Antibody variants against a prepilin-type H-X9-DG protein

The target was the prepilin-type processing-associated H-X9-DG protein from Nitrobacteraceae, or possibly one domain of it: MSALMTKPVAAPTAIAVSEHLDRLELTMEGQRLELSAGRLRAACKCAHCLRARIDGVFPAQFDGIAITTVAPIGGYAVNIGFSDGHVRGIYPWAYLLQLSAA

The starting antibody Fv had a heavy chain (HC) and a light chain (LC), each numbered sequentially: VH: QVQLVESGGGVVRPGRSLRLSCAASGFTSDYYTDNWVRQAPGKGLEWVAYIIPGFGITYYRDSVKGRFTISRDDSKNTLYLQMNSLRTEDTAVYYCAREEFDFDGTRPDNNGMDVWGLGTTVTVSS VL: DIVMTQSPLSLSVTPGEPASISCRSSQSLGDQFISASLDWYLQKPGHSPQLLIYLGSKRASGVPDRFSGSGSGTEYTLKISRVEAEDVGVYYCMQNFEPPPTFGQGTKLEIK

Here is the predicted structure of the unmutated complex.
Amino acid sequence: MSALMTKPVAAPTAIAVSEHLDRLELTMEGQRLELSAGRLRAACKCAHCLRARIDGVFPAQFDGIAITTVAPIGGYAVNIGFSDGHVRGIYPWAYLLQLSAA
Amino acid sequence: QVQLVESGGGVVRPGRSLRLSCAASGFTSDYYTDNWVRQAPGKGLEWVAYIIPGFGITYYRDSVKGRFTISRDDSKNTLYLQMNSLRTEDTAVYYCAREEFDFDGTRPDNNGMDVWGLGTTVTVSS
Amino acid sequence: DIVMTQSPLSLSVTPGEPASISCRSSQSLGDQFISASLDWYLQKPGHSPQLLIYLGSKRASGVPDRFSGSGSGTEYTLKISRVEAEDVGVYYCMQNFEPPPTFGQGTKLEIK
């Protein structure tokens, strides 16, 4: 995949959390997309998660994780909070598209 | 203690290139967006480009797309704007500005462009 | 692109009196899912811009409480409860809801 996300990406026209809180549902670039809460949590790039990866203690998967908050940040990204208390995750729109394509 | 310092401005003829730099110091945030904003003489502010470090995400205003390239050297904590094929309408003071995201764990807000440099002047004239 | 229109473009205020600056967007800056990112900046004479208000109503660090922002949808207002000499400069609103970020044309505030 591209190592540099240079394509401009408009904000989603719809964002919702699934009924069971285990998926993020989006409409982006005219496409309906779903990303599991576990996938999103595992893809977090905050400094705490980066440190955990460097230290070798970052979990390989997140079982039973739920999305607890979703809040847009500017025109570029969304903040997502999870049931494990992790609230530092920031997901640019282009990153969400990248995650959905894999 | 946080600071942004621009350099690399100058006077050039149309069609030439310049590279602007913006050195950052004193920041502790792990999420931010770095911006270039310009101001033509006697005119208002105009956004030019941004980069979201760590994700490799860039975006440009249409009038500079294909001519300007925003980039960062994280080891030097320095933002760049490579400006190719300069035109007289690119004449402006160029500011770098940083938008830090809230990281206190209770607020998902951004802070707007809360830190600005002093600007560097680019003049493109025949 | 979202067009940001400021009103008035210039105002002259007696020290100690209130001032109000309007900013209108060509489309709503928020919806049921995404909160508007609407900022106010002040550029004092000879200086770079400084952030005053973000997310429509939140004051940036170090900004006096005489500055307040309000609004929603397409209409936003910056108020200064008591204008001081140091408030002279050009005020810009900026939307960050939909790329590209765009500024209003500016409002020049002078002391009468």
């Amino acid at each position: 995949m591209s190592a540099l996300m240079t394509k401009p990406v408009a904000a989603p026209t719809a964002i919702a959390v699934s009924e069971h809180l285990d998926r993020l549902e989006l409409t982006m670039e005219g496409q309906r997309l779903e990303l599991s809460a576990g996938r999103l949590r595992a893809a977090c790039k905050c400094a705490h998660c980066l440190r955990a990866r460097i230290d070798g203690v970052f979990p390989a998967q997140f079982d039973g994780i739920a999305i607890t908050t979703v809040a847009p940040i500017g025109g570029y990204a969304v903040n997502i909070g999870f049931s494990d208390g992790h609230v530092r995750g920031i997901y640019p729109w282009a990153y969400l598209l990248q995650l959905s394509a894999a | 203690q946080v600071q942004l310092v621009e350099s690399g401005g100058g006077v050039v003829r149309p069609g030439r290139s310049l590279r602007l730099s913006c050195a950052a110091s004193g920041f502790t945030s792990d999420y931010y967006t770095d911006n270039w904003v310009r101001q033509a003489p006697g005119k208002g502010l105009e956004w030019v480009a941004y980069i979201i470090p760590g994700f490799g995400i860039t975006y440009y205003r249409d009038s500079v797309k294909g001519r300007f390239t925003i980039s960062r050297d994280d080891s030097k904590n320095t933002l760049y704007l490579q400006m190719n094929s300069l035109r007289t309408e690119d004449t402006a003071v160029y500011y770098c500005a940083r938008e830090e995201f809230d990281f206190d764990g209770t607020r998902p807000d951004n802070n707007g462009m809360d830190v600005w440099g002093l600007g560097t002047t680019v003049t493109v004239s025949s | 692109d979202i067009v940001m229109t400021q009103s008035p473009l210039s105002l002259s205020v007696t020290p100690g009196e209130p001032a109000s600056i309007s900013c209108r967007s060509s489309q709503s800056l928020g919806d049921q899912f995404i909160s508007a990112s609407l900022d106010w900046y002040l550029q004092k004479p000879g200086h770079s811009p400084q952030l005053l208000i973000y997310l429509g109503s939140k004051r940036a660090s170090g900004v006096p409480d005489r500055f307040s922002g309000s609004g929603s949808g397409t209409e936003y207002t910056l108020k200064i409860s008591r204008v001081e000499a140091e408030d002279v400069g050009v005020y810009y609103c900026m939307q960050n809801f939909e790329p590209p970020p765009t500024f209003g044309q500016g409002t020049k505030l002078e002391i009468k």

All structures and binding changes were predicted by computation, and none was measured.

The double mutant HC Asp30Phe/Tyr50Asp was predicted to bind less well than its parent, the starting Fv. HC Asp30 had rested against target Ala47 and formed a salt bridge with Arg88, while HC Tyr50 had contacted target Tyr76. The mutant could not be placed reliably, and either the lost charge pair or the lost aromatic contact might have been responsible.

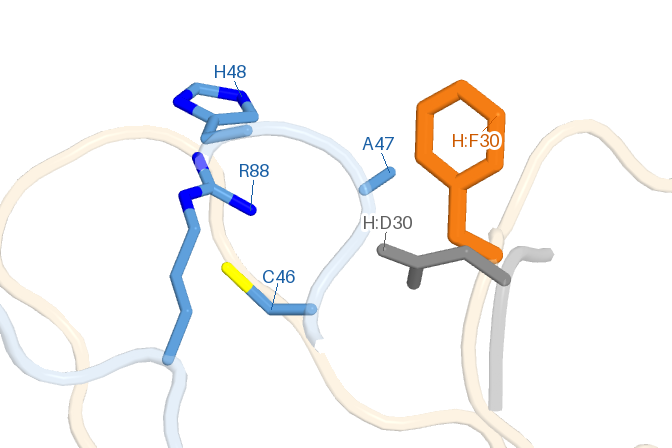
HC Asp30Phe near target Ala47 and Arg88, with the old side chain gray, the new one orange and target residues blue. Here and below, any dashes link polar atoms that lie close in one sampled model; the text counts only contacts that most of the models share.

HC Phe55Ile decreased predicted affinity. The phenyl ring had lain against target Lys45, Pro92 and Tyr95. No dependable model of the mutant emerged, but a smaller, branched side chain probably could not cover the same surface.

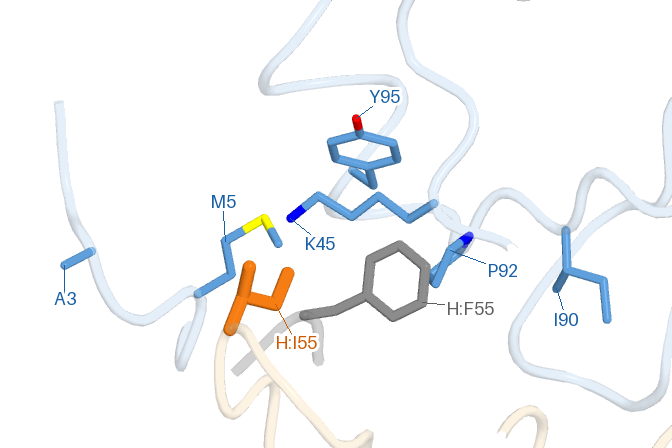
HC Phe55Ile, laid onto the parent's pose, with target Lys45, Pro92 and Tyr95.

Combining HC Asp30Lys with HC Tyr59Phe was predicted to impair binding. The lysine reversed the charge that had paired with target Arg88, and the phenylalanine removed the hydroxyl from a ring touching target Pro8. Repulsion was a plausible cause, although the binding geometry was uncertain and the mutations were not separated.

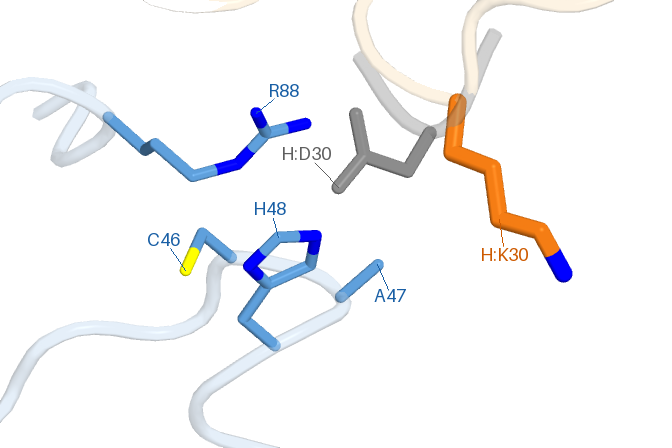
HC Asp30Lys with target Ala47, His48 and Arg88.

With HC Ile57Trp, predicted affinity fell. The isoleucine had fitted among target Met5, Pro92 and Ala94. An indole may have been too bulky for that space, though the mutant's structure was too uncertain to show a clash.

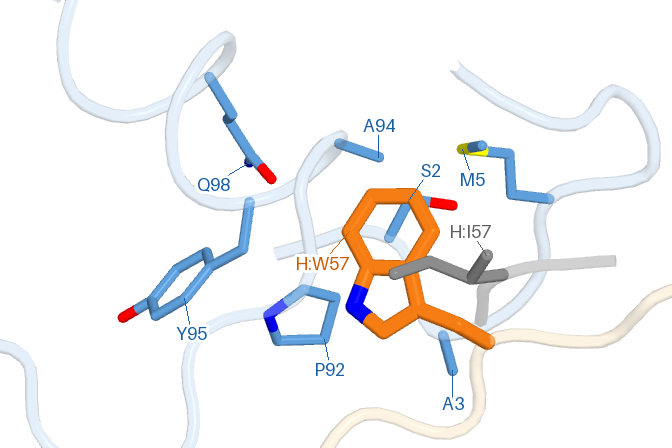
HC Ile57Trp among target Met5, Pro92 and Ala94.

HC Pro108Val was predicted to improve binding, and this mutant became the parent. Proline had simply leaned on target Asn79. Valine kept that contact, added a backbone hydrogen bond to it, and reached target Arg88 and Ile90. Replacing proline frees a backbone NH and relaxes the chain, so both hydrogen bonding and broader packing may have contributed.

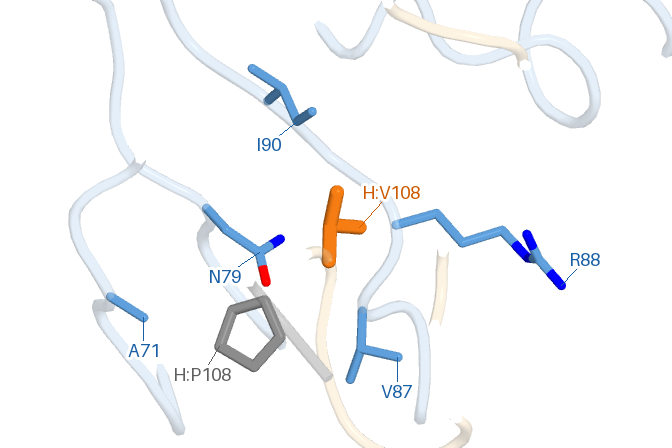
HC Pro108Val with target Asn79, Arg88 and Ile90.

The pair HC Thr106Ser/Val108Ala lowered predicted affinity. Either residue at HC 106 only grazed target Val87. Alanine retained the backbone hydrogen bond to target Asn79 but no longer reached Arg88 or Ile90. This suggested that valine's nonpolar bulk mattered, without excluding an effect of the serine.

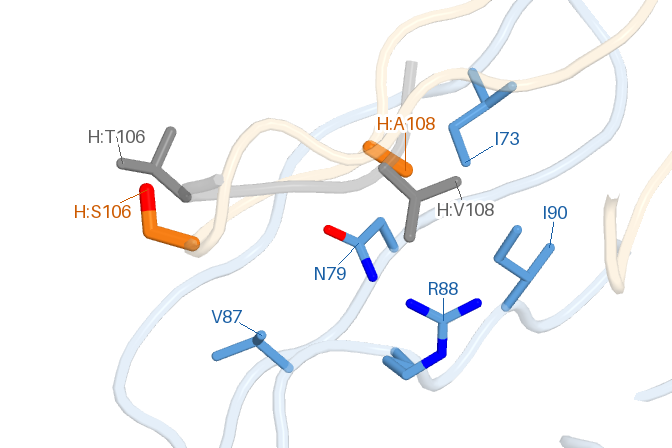
HC Val108Ala and Thr106Ser with target Asn79, Val87, Arg88 and Ile90.

HC Arg107Tyr caused a large decrease in predicted affinity. The arginine had made only glancing contact with target Ala71, Pro72 and Asn79, and the mutant had no well-defined binding mode. The contacts did not explain so large a loss.

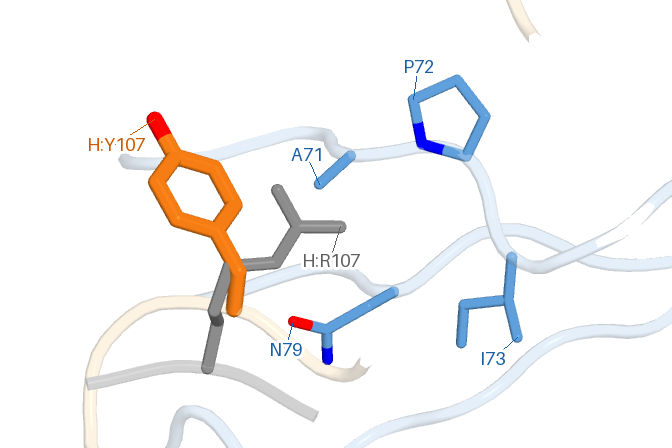
HC Arg107Tyr with target Ala71, Pro72 and Asn79.

LC Asp31Asn greatly increased predicted affinity and was carried forward. The aspartate had lacked a stable partner, whereas asparagine formed a hydrogen bond to the backbone of target Pro12. Nearby, LC Phe33 gained contact with target Thr13, and LC Ile34 with target Trp93. Unlike a carboxylate, an amide can donate a hydrogen bond to a backbone carbonyl, which may have helped seat the whole loop.

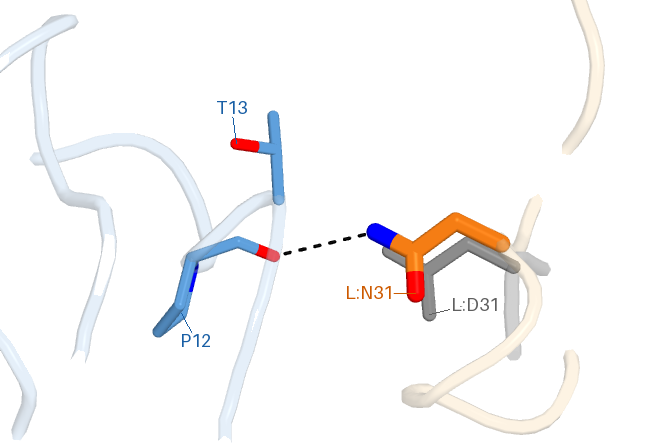
LC Asp31Asn with target Pro12 and Thr13, the old binder laid onto the new pose.

HC Tyr31Glu was predicted to weaken binding. Tyrosine had covered target Lys45, Cys46 and Ile90 and hydrogen-bonded to the Cys46 backbone. Glutamate bonded to the Ala47 backbone instead and packed only against Cys46. Despite gains elsewhere, HC Gly54, Phe55 and Ile57 lost contacts with target Lys45, Pro92 and Met5, respectively, suggesting that the ring also helped position the neighboring loop.

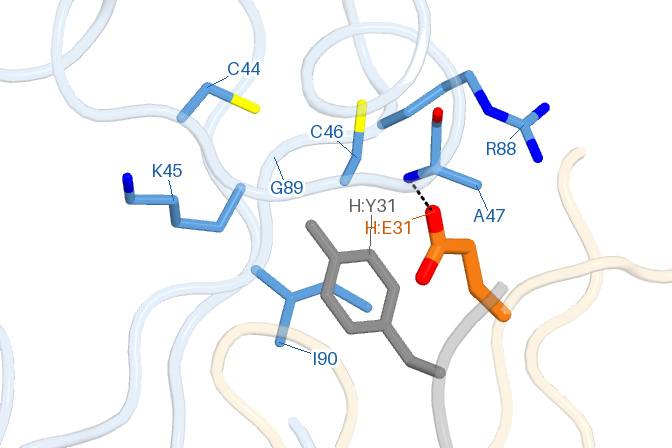
HC Tyr31Glu with target Lys45, Cys46, Ala47 and Ile90.

For LC Phe33Leu/Ile34Gly, predicted affinity decreased. Leucine kept target Ile15 and reached Pro72, but gave up the ring's contacts with Thr13 and Ala14. Glycine offered nothing in place of isoleucine's packing against target Pro72 and Trp93. Either loss of nonpolar surface could have been costly.

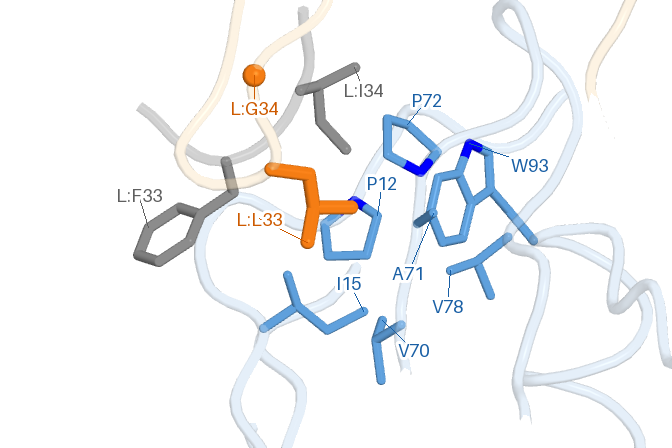
LC Phe33Leu and Ile34Gly with target Ile15, Pro72 and Trp93.

Together, HC Thr33Val and HC Asp109Tyr were predicted to improve binding, and both entered the parent. Valine preserved threonine's packing against target Tyr76 without its hydrogen bond. Tyrosine brushed target Ile73, where aspartate had made no lasting contact. HC Tyr31 also gained a hydrogen bond to the target Arg88 backbone, and HC Phe55 reached target Ile90. Lower polarity may have suited this largely hydrophobic surface, but neither mutation could be credited alone.

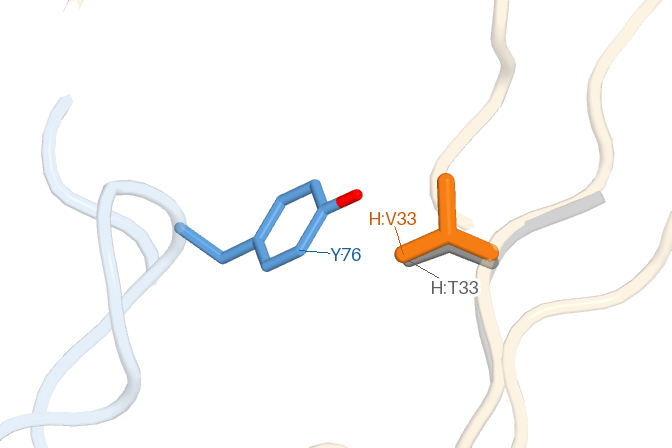
HC Thr33Val beside target Tyr76.

LC Ile34Val left predicted affinity essentially unchanged, and isoleucine was retained. In this parent it touched target Ala11, Pro72 and Trp93. Valine lost only Trp93, while LC Phe97 picked up target Ala11, so the extra carbon appeared dispensable.

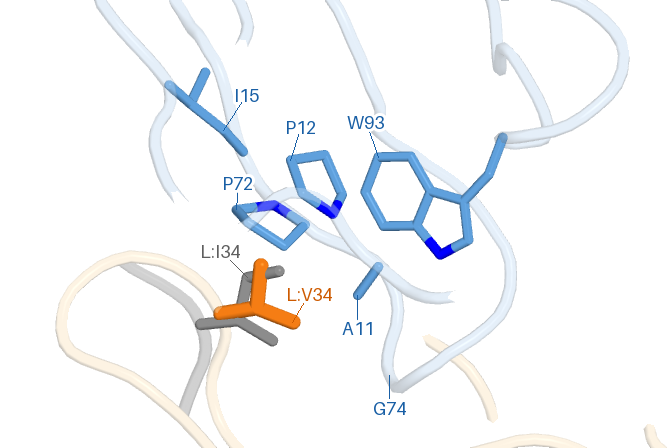
LC Ile34Val with target Ala11, Pro72 and Trp93.

LC Ile34Gly on its own was predicted to impair binding. The position lost its hold on target Ala11, Pro72 and Trp93, and the hydrogen bond from LC Asn31 to target Pro12 disappeared. New contacts from LC Gln32 and Phe33 evidently did not compensate. Taken with the valine mutant, this implied that the loop needed a moderately sized nonpolar anchor.

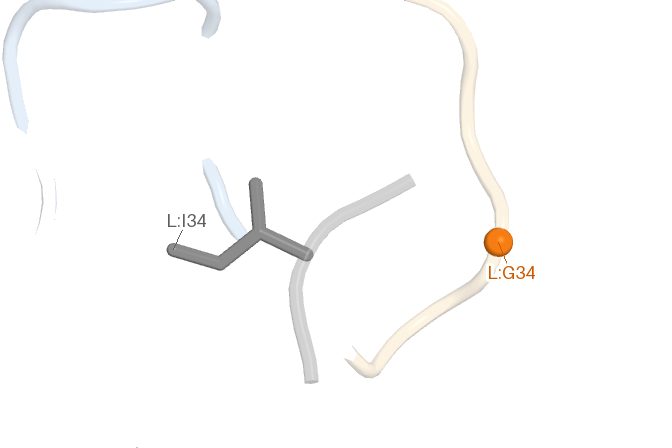
LC Ile34Gly, with the parent laid onto the mutant's pose.

HC Phe101Val sharply reduced predicted affinity. The ring had spanned target Ile73, Tyr76 and Ile90, whereas valine scarcely reached the isoleucines. HC Tyr31 also lost its hydrogen bonds to the target backbone, and HC Phe55 its contact with target Ile90. Hydrophobicity without sufficient reach seemed inadequate here.

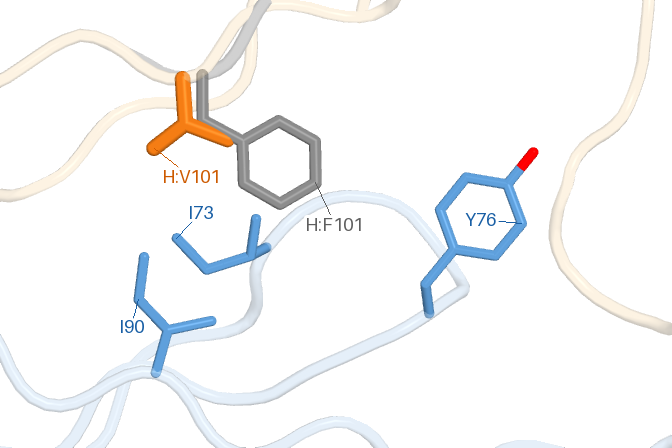
HC Phe101Val with target Ile73, Tyr76 and Ile90.

The mutant carrying HC Tyr31Asp and LC Ile34Thr had lower predicted affinity than the parent. Aspartate still touched target Ile90, but lost the packing against Cys46 and exchanged hydrogen bonds to the Arg88 and Ile90 backbone for a bond to that of Ala47. Threonine kept only target Pro72. The shift at HC 31 resembled that seen with glutamate, although either mutation could have contributed.

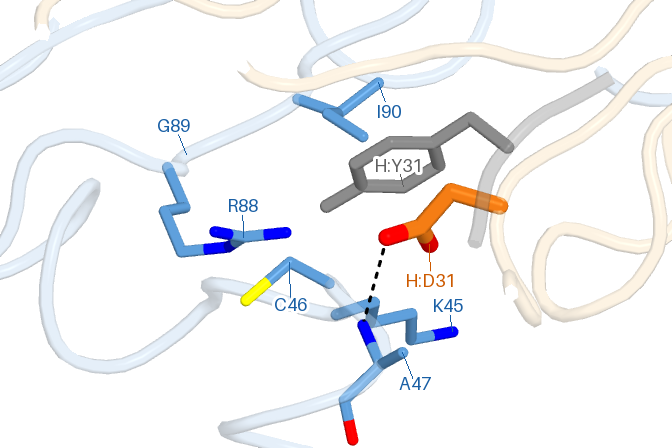
HC Tyr31Asp with target Cys46, Ala47, Arg88 and Ile90.

HC Phe103Gln was predicted to impair binding. Phenylalanine had rested on target Val87 and Arg88, while glutamine found no stable partner, and HC Arg107 lost its contacts with target Ala71 and Pro72. A flat ring probably suited these valine and arginine surfaces better than a flexible, polar side chain did.

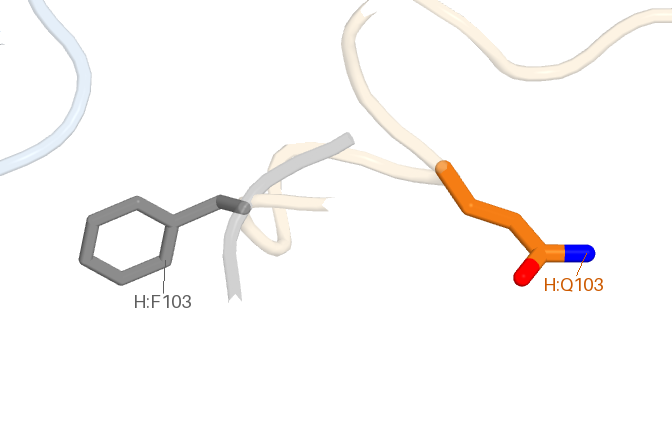
HC Phe103Gln, with the parent laid onto the mutant's pose.

The best design of the series combined HC Thr33Val, Pro108Val and Asp109Tyr with LC Asp31Asn. Its interface was modelled with confidence, and its predicted affinity was far above that of the starting Fv.

Its sequence was: VH: QVQLVESGGGVVRPGRSLRLSCAASGFTSDYYVDNWVRQAPGKGLEWVAYIIPGFGITYYRDSVKGRFTISRDDSKNTLYLQMNSLRTEDTAVYYCAREEFDFDGTRVYNNGMDVWGLGTTVTVSS VL: DIVMTQSPLSLSVTPGEPASISCRSSQSLGNQFISASLDWYLQKPGHSPQLLIYLGSKRASGVPDRFSGSGSGTEYTLKISRVEAEDVGVYYCMQNFEPPPTFGQGTKLEIK

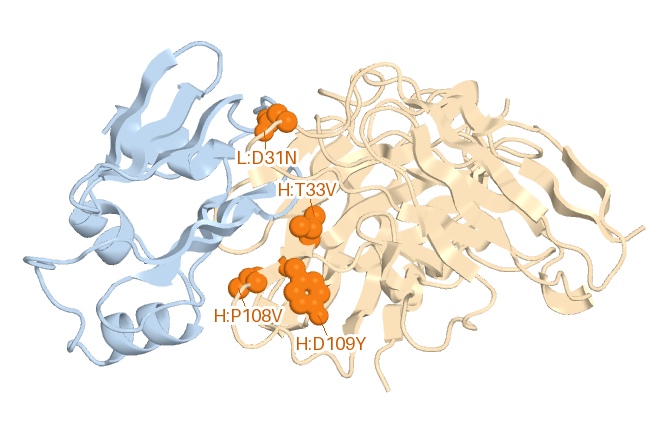
The whole final complex, with the target pale blue, the binder pale orange and side chains that differ from the start as orange spheres.

Overall, the predictions favored aromatic side chains at HC 101 against target Ile73, Tyr76 and Ile90, at HC 55 against target Lys45, Pro92 and Tyr95, and at HC 103 against target Val87 and Arg88. They preferred medium-sized aliphatic residues at HC 57, HC 108 and LC 34, and the pairing of HC Val33 with Tyr109. Favored polar residues were LC Asn31, HC Tyr31 and HC Arg107, all hydrogen-bonded to the target backbone in the final model. The predictions argued against acids at position 31 of either chain, tryptophan at HC 57, tyrosine at HC 107, glycine at LC 34 and smaller replacements for the aromatic anchors. On the weaker evidence of double mutants, they also favored keeping HC Asp30, Tyr50 and Tyr59 and LC Phe33.